Side-chain swaps in a minibinder against 2'-deoxynucleoside 5'-phosphate N-hydrolase 1

The target was 2'-deoxynucleoside 5'-phosphate N-hydrolase 1 isoform X2, from Percomorphaceae.

Target sequence: MNVYFCGSIRGGRDDVHVYRRIVQKLQSYGSVLTEHVSCSELTDRVIVAEVTQPSLGVGYELGRAVDMKKKILCLFRPSSGRRLSAMIRGAEDGEMFTVKDYREEEVEKVLEEFFNNLKRT

Starting binder sequence: QFYIDLSKVDKKKLEKYLKNMAKAAGDDKKMEKYAKKMIKALDKKDEKKFNKYLKKLAELDGLDPAEYASFIGLIVKN

Here is the predicted structure of the unmutated complex.
Amino acid sequence: MNVYFCGSIRGGRDDVHVYRRIVQKLQSYGSVLTEHVSCSELTDRVIVAEVTQPSLGVGYELGRAVDMKKKILCLFRPSSGRRLSAMIRGAEDGEMFTVKDYREEEVEKVLEEFFNNLKRT
Amino acid sequence: QFYIDLSKVDKKKLEKYLKNMAKAAGDDKKMEKYAKKMIKALDKKDEKKFNKYLKKLAELDGLDPAEYASFIGLIVKN
Repeated sequence: MNVYFCGSIRGGRDDVHVYRRIVQKLQSYGSVLTEHVSCSELTDRVIVAEVTQPSLGVGYELGRAVDMKKKILCLFRPSSGRRLSAMIRGAEDGEMFTVKDYREEEVEKVLEEFFNNLKRT
Repeated sequence: QFYIDLSKVDKKKLEKYLKNMAKAAGDDKKMEKYAKKMIKALDKKDEKKFNKYLKKLAELDGLDPAEYASFIGLIVKN
């Protein structure tokens, strides 16, 4: 399975730590591409985005992923004190565009639940 | 000023997107208000008001209105 991960490059040190943890877990499901590989010929079947920090780059990748009909998981960290972007809230449907709240210590469990459900479909 | 080209979008998808946004607003009264105003403007074919409130939504998120509109346009495309 190919997984594309995107997150804001403008995040602080706390975000970088969390992103690394997410990517490490995703590697157990397959090959992981990061935001440095922006390609119009996405071969990835699943997009995982960390959306706590609003970012034009992440928004662009998500919009393209929807247009290409890819399955999307958005991870939002409420402990940041930020609010989930209205842009993302409008796109939520629980099937092709899923948003999950997480705490850093729970992120692997959230990912496991998502990918286990993906296998059953 | 057109942030979203309404001739390239599915009106039903756009209404659904905006309704989802309004339902998901929770306690965010500004987000709910702006989403509902955009639905009303869409029904009346009032592009000026539609884009006015689109700009206000982008400002809530601290994002550029043009990029905000581009995302929505992709979500509600055929």

All structures and binding effects described here were computed, and none was measured.

1. The first candidate combined N20G and D61Y, and it lost on predicted affinity against the parent sequence (the best design so far, here the starting one). Binder N20, in helix 1, had rested against target G90, while D61, in helix 3, had hydrogen-bonded to target S85 and the backbone of A86. The candidate could not be placed reliably on the target, so its contacts were unknown. Trading a small hydrogen-bond acceptor for a bulky ring may have hurt, as may putting glycine in a helix.

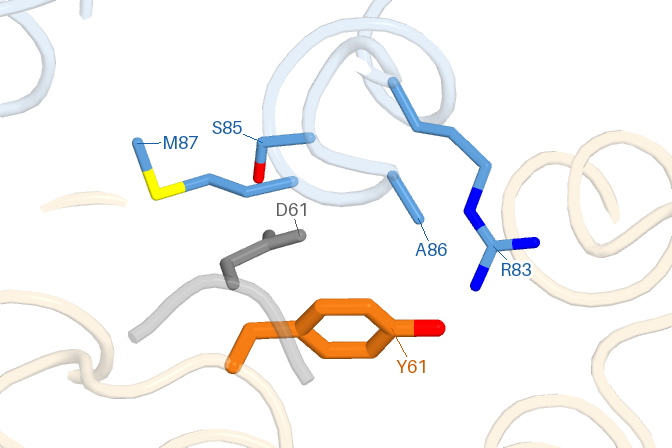
D61Y beside target R83, S85, A86 and M87, with the old side chain in gray, the new one in orange and target residues in blue. In every panel, a dashed line is a polar contact in that particular model; the text counts only contacts that most of the models share.

2. The helix 4 pair E67A and F71L was classed as neutral for predicted affinity. Alanine at binder position 67 still touched target L56. The F71 ring had lain against target L62, G63, M87 and A91, whereas leucine kept M87 and otherwise met L56, G59 and Y60. Binder L74 and I75 also found new partners, so hydrophobic repacking may have offset the loss of the ring. Neither swap was kept.

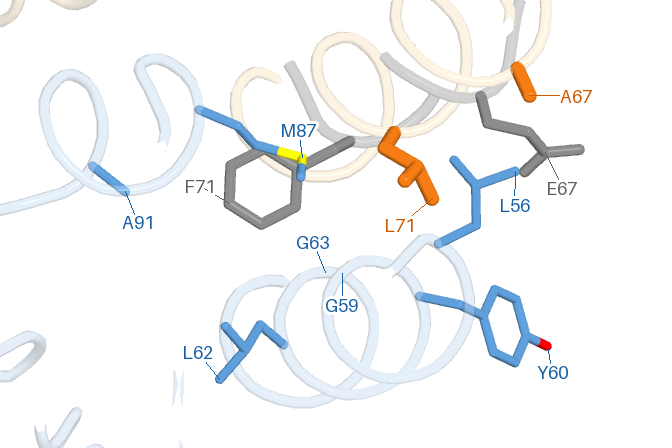
F71L and E67A with target L56, G59, Y60, L62, G63, M87 and A91.

3. Following Y17S and Y68F, the complex showed essentially unchanged predicted binding. Both binder tyrosines, in helices 1 and 4 respectively, had hydrogen-bonded to the backbone of target M87. Serine bonded to the backbone of target G90 instead, and phenylalanine, which lacks the hydroxyl, leaned on target A86 and M87. Binder D61 picked up a bond to the M87 backbone, possibly compensating for those lost. The parent sequence stayed as it was.

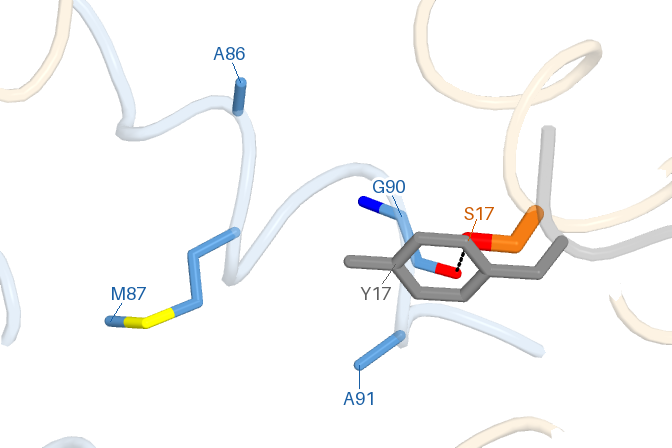
Y17S with target A86, M87, G90 and A91.

4. Benchmarked against the parent sequence, the candidate with M31L and D64T ranked about equally for predicted binding. In binder helix 2, leucine preserved the contact M31 had made with target A86 but no longer reached R89. Binder loop residue D64 had only grazed target L56, and threonine made no lasting contact. These contacts seemed to matter little, and the swaps were not carried forward.

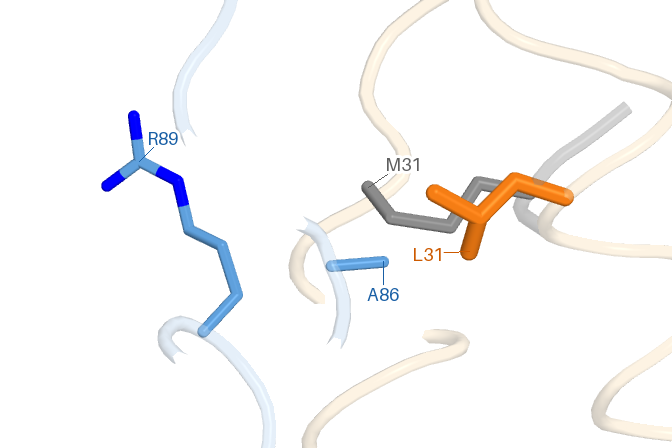
M31L with target A86 and R89.

5. When K45G and Y68A were made together, predicted binding went up. Binder position 45 sat in a loop and had no stable target contact either way. Alanine at 68 gave up the hydrogen bond to the backbone of target M87 but still touched that residue. Binder L57, D61 and L63 now closed around M87, while F71 lost touch with it. Removing the ring may have let the methionine settle among new neighbours, or glycine may have eased the loop, so neither swap could take sole credit. This candidate became the parent sequence.

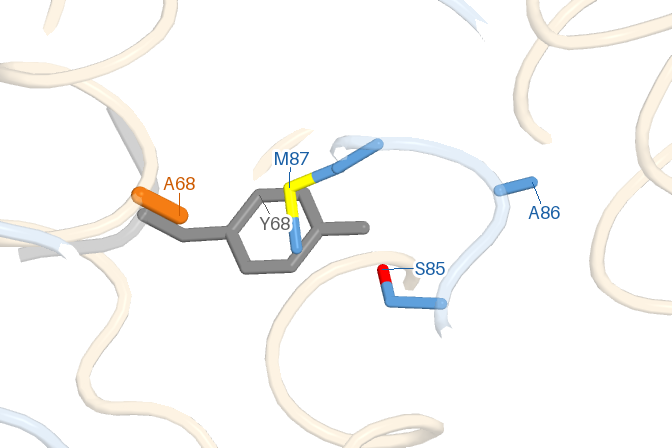
Y68A with target S85, A86 and M87.

6. Introduced into the new parent sequence, L63S produced no real change in modelled binding. This binder loop leucine had sat against target M87, and the smaller, polar serine only brushed S85 and M87. Meanwhile binder F71 regained target M87, and D61 bonded to the backbone of target A86. Those gains plausibly balanced the lost hydrophobic contact. Leucine was retained.

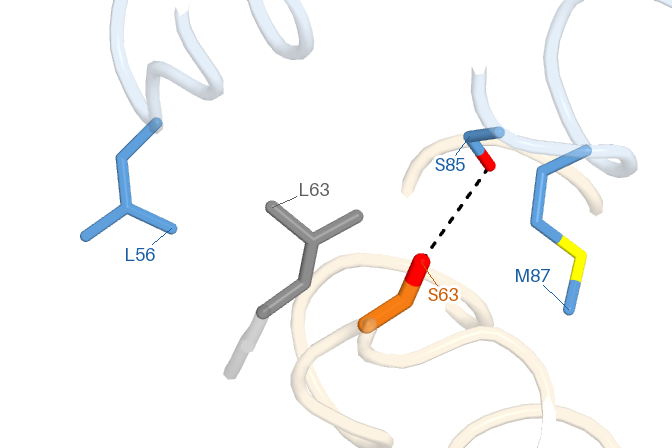
L63S with target L56, S85 and M87.

7. Against the parent sequence, the Y17Q and D61L candidate lost heavily on predicted affinity. Glutamine at binder position 17 preserved the hydrogen bond to the backbone of target M87, but not the ring's packing against M87, G90 and A91. Leucine at 61, whose side chain cannot hydrogen-bond, lost target S85 and only skimmed A86 and M87. Weakening two holds on the same stretch of target probably explained the drop, though their shares could not be separated. Both swaps were discarded.

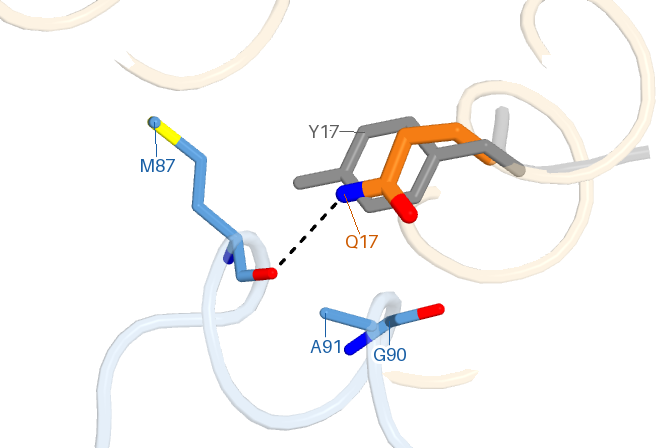
Y17Q with target M87, G90 and A91.

8. Pairing D61L with I75A gave a candidate classed as strongly affinity-reducing in the predictions. In the parent sequence, binder D61 had bonded to target S85, and I75 in helix 4 had covered target V66. No trustworthy bound structure emerged, so any explanation rested on the old contacts alone: the swaps presumably removed a polar anchor and a hydrophobic contact at once. The parent sequence stood.

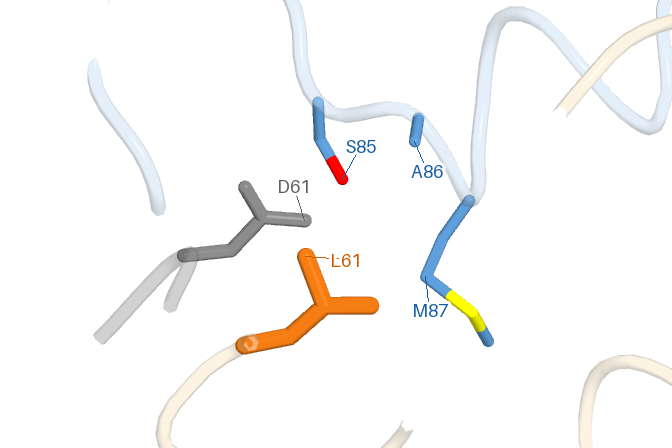
D61L with target S85, A86 and M87.

9. Following Y17K and E67V, the modelled complex showed impaired binding. Lysine at binder position 17 bonded to the backbone of target A91 rather than M87, and the tyrosine's packing on M87, G90 and A91 disappeared. At binder position 67, valine touched target G59 where glutamate had touched L56. A flexible, charged chain may have covered this small-residue surface poorly, but serine had been tolerated at 17 in candidate 3, and valine's low helix propensity offered another explanation. Neither swap was kept.

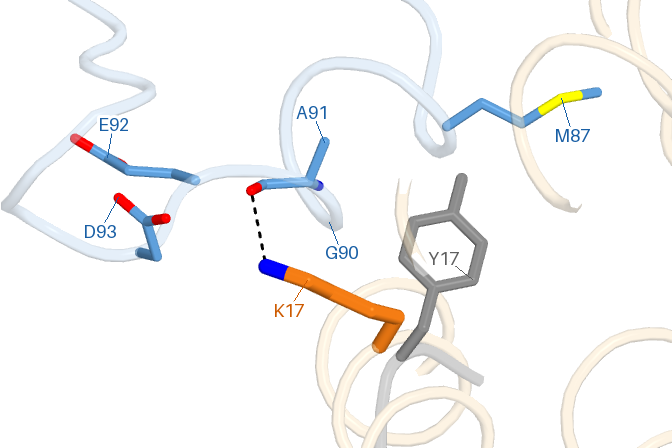
Y17K with target M87, G90, A91, E92 and D93.

10. Compared with the parent sequence, the A24E and D64H candidate ranked lower for predicted binding. Glutamate at 24, in binder helix 1, still lay against target R89, but it brought a negative charge close to target E92. Histidine at 64 lost the aspartate's faint contact with target L56. Charge repulsion was a plausible cost, and new hydrogen bonds from binder N20 to the target backbone at R89, G90 and E92 did not rescue the candidate. It was set aside.

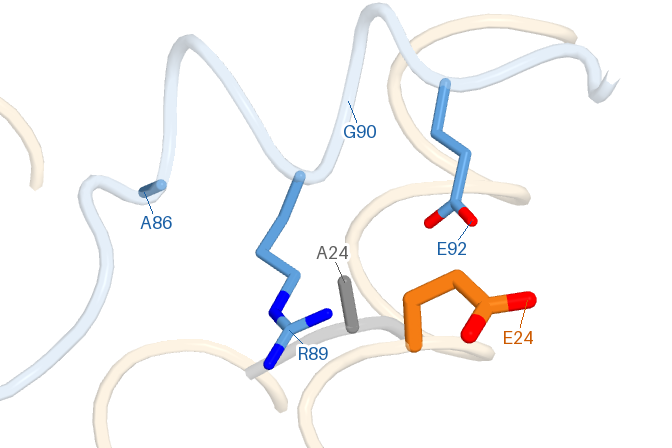
A24E with target A86, R89, G90 and E92.

11. With D28P as the only swap, predicted binding went up. Binder D28, in helix 2, had made only glancing contact with target R83 in the parent sequence, and proline had no steady partner, so direct contacts did not explain the gain. Elsewhere, binder A24 and D61 settled against target A86, with D61 also bonding to its backbone, while some other packing on A86 and M87 was lost. Proline restricts the backbone and may have helped position the neighbouring helices. This became the parent sequence, now carrying D28P, K45G and Y68A.

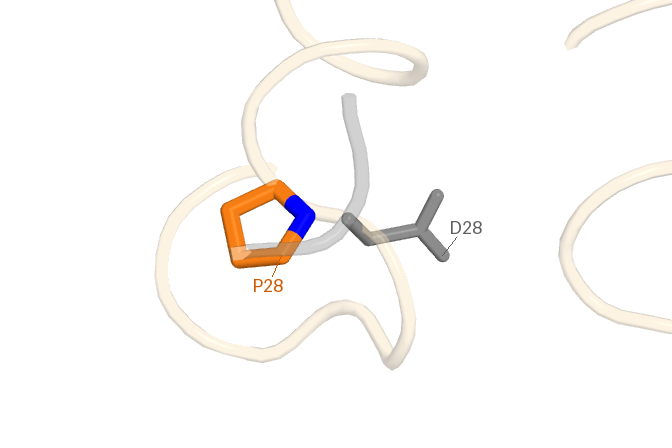
D28P, with the old binder laid onto the new pose and no target residue close enough to be drawn.

12. Introduced into that parent sequence, A24L produced a loss in computed binding. Binder A24 had fitted against target A86 and R89. Leucine kept R89 and made a backbone hydrogen bond to target R83, but it lost A86, and binder N20 came away from target G90. In helix 4, binder E67 and F71 also lost contacts. The larger side chain probably disturbed a close fit, which would suit the earlier A24E result too. Alanine stayed.

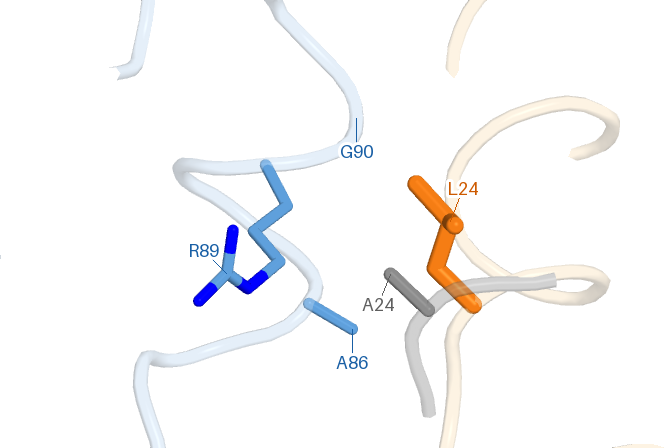
A24L with target A86, R89 and G90.

13. The candidate carrying M21R and L63F lost to the parent sequence on predicted affinity. Arginine in binder helix 1 touched target A86 and M87 just as methionine had. Phenylalanine at 63 kept target M87 and added V58 and S85, while binder Y17 stopped packing against M87. The contacts alone did not account for the loss. A charge beside nonpolar residues could have been costly, as could crowding by the new ring. Both swaps were dropped.

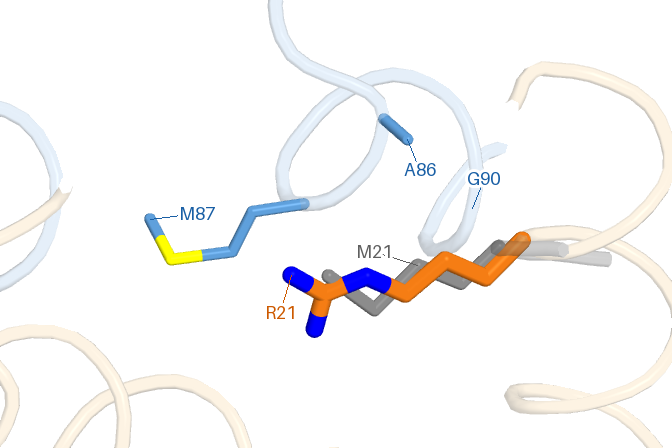
M21R with target A86, M87 and G90.

14. The single swap D61I was predicted to be affinity-reducing. By now binder D61 formed a salt bridge with target R83 and hydrogen bonds to S85 and the backbone of A86 and M87. Isoleucine could supply none of these and made only marginal contact. Binder E67 also lost its bonds to the backbone of target G57 and V58. With no second swap involved, this pointed to the carboxylate as an anchor whose influence extended across the interface. Aspartate was retained.

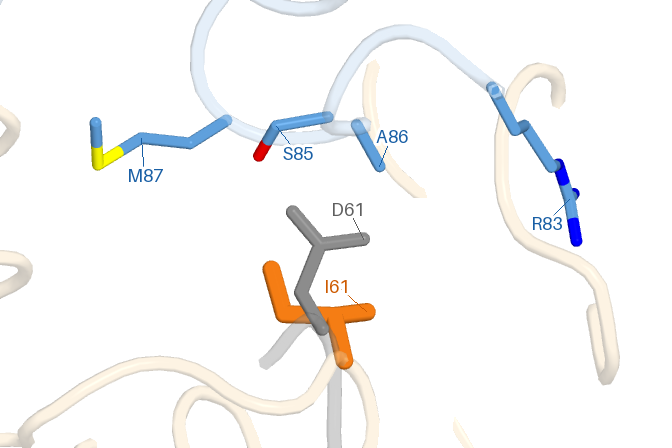
D61I with target R83, S85, A86 and M87.

15. Following A24E and E67R, the complex showed weaker predicted binding. Glutamate at binder position 24 kept the contacts with target A86 and R89. Binder E67 had hydrogen-bonded to the backbone of target G57, V58 and G59, where a loop runs into a helix, but arginine merely rested against L56. Exposed backbone amides at the start of a helix suit a negative charge, so the reversal probably hurt. Still, A24E may have contributed, and E67A had been tolerated in a parent sequence lacking these bonds. Neither swap was adopted.

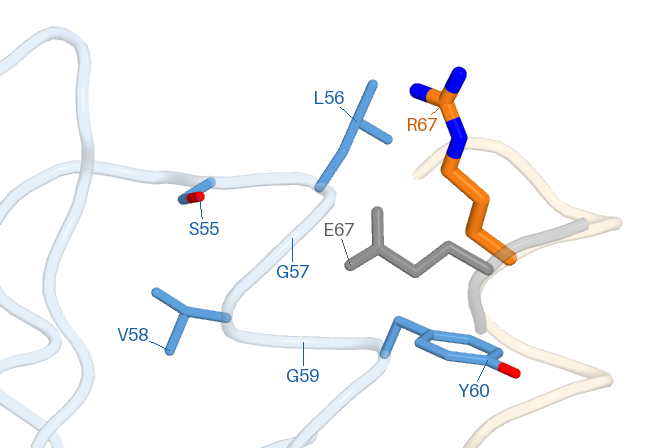
E67R with target S55, L56, G57, V58, G59 and Y60.

16. Benchmarked against the parent sequence, D61Y alone ranked far lower for predicted binding. Tyrosine touched only target A86, giving up the salt bridge to R83 and all of the aspartate's hydrogen bonds. The binder shifted on the target, and its E67 again let go of target G57 and V58. The ring apparently added a steric problem to the loss of polar bonds, which would explain a larger drop than with isoleucine. The swap was rejected.

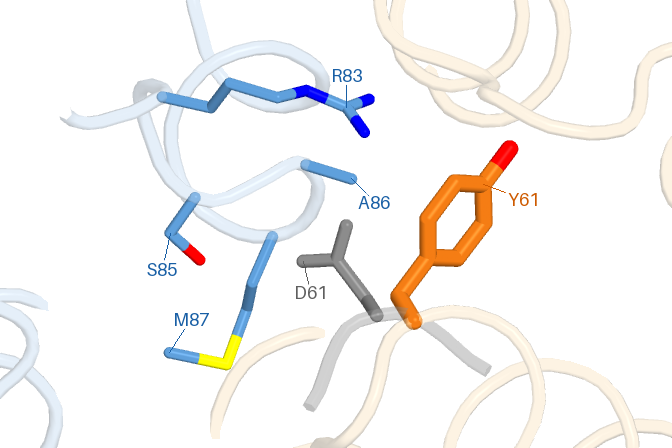
D61Y with target R83, S85, A86 and M87.

The best design overall was candidate 11, carrying D28P, K45G and Y68A. It ranked far above the starting binder for predicted binding, and its interface was modelled with confidence.

Final binder sequence: QFYIDLSKVDKKKLEKYLKNMAKAAGDPKKMEKYAKKMIKALDKGDEKKFNKYLKKLAELDGLDPAEAASFIGLIVKN

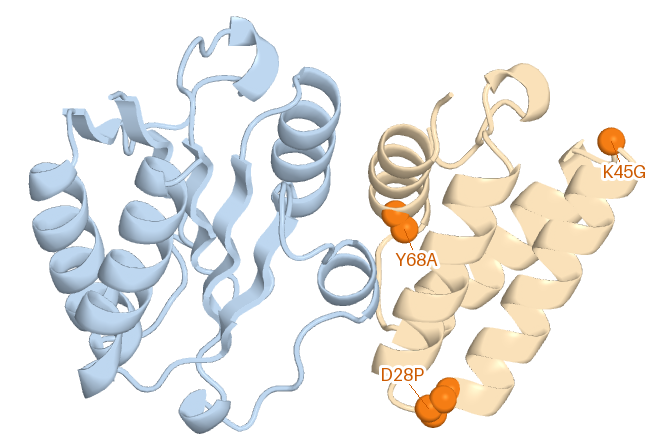
The whole final complex, with the target in pale blue, the binder in pale orange and the side chains that differ from the start as orange spheres.

The predictions favored a binder that surrounded target M87 with mostly nonpolar side chains and secured the nearby backbone with acidic ones. The clearest preference was for aspartate at binder position 61, facing target R83, S85, A86 and M87. Glutamate at 67 appeared to suit target G57 to G59, and a small alanine at 24 suited target A86 and R89. Proline at 28 helped without a steady target contact, while glycine at 45 and alanine at 68 were supported only as a pair.

Binder Y17, M21 and F71 supplied much of the packing around target M87, with L74 and I75 extending it to target G63, V66 and D67, and binder K77 forming a salt bridge to D67. There was some latitude: serine was tolerated at binder position 63 and, within paired swaps, so were serine at 17 and leucine at 31 or 71. The predictions argued most firmly against hydrophobic or aromatic replacements at 61 and extra bulk at 24. From paired swaps only, they also cautioned against glutamine or lysine at 17, arginine at 21, and valine or arginine at 67.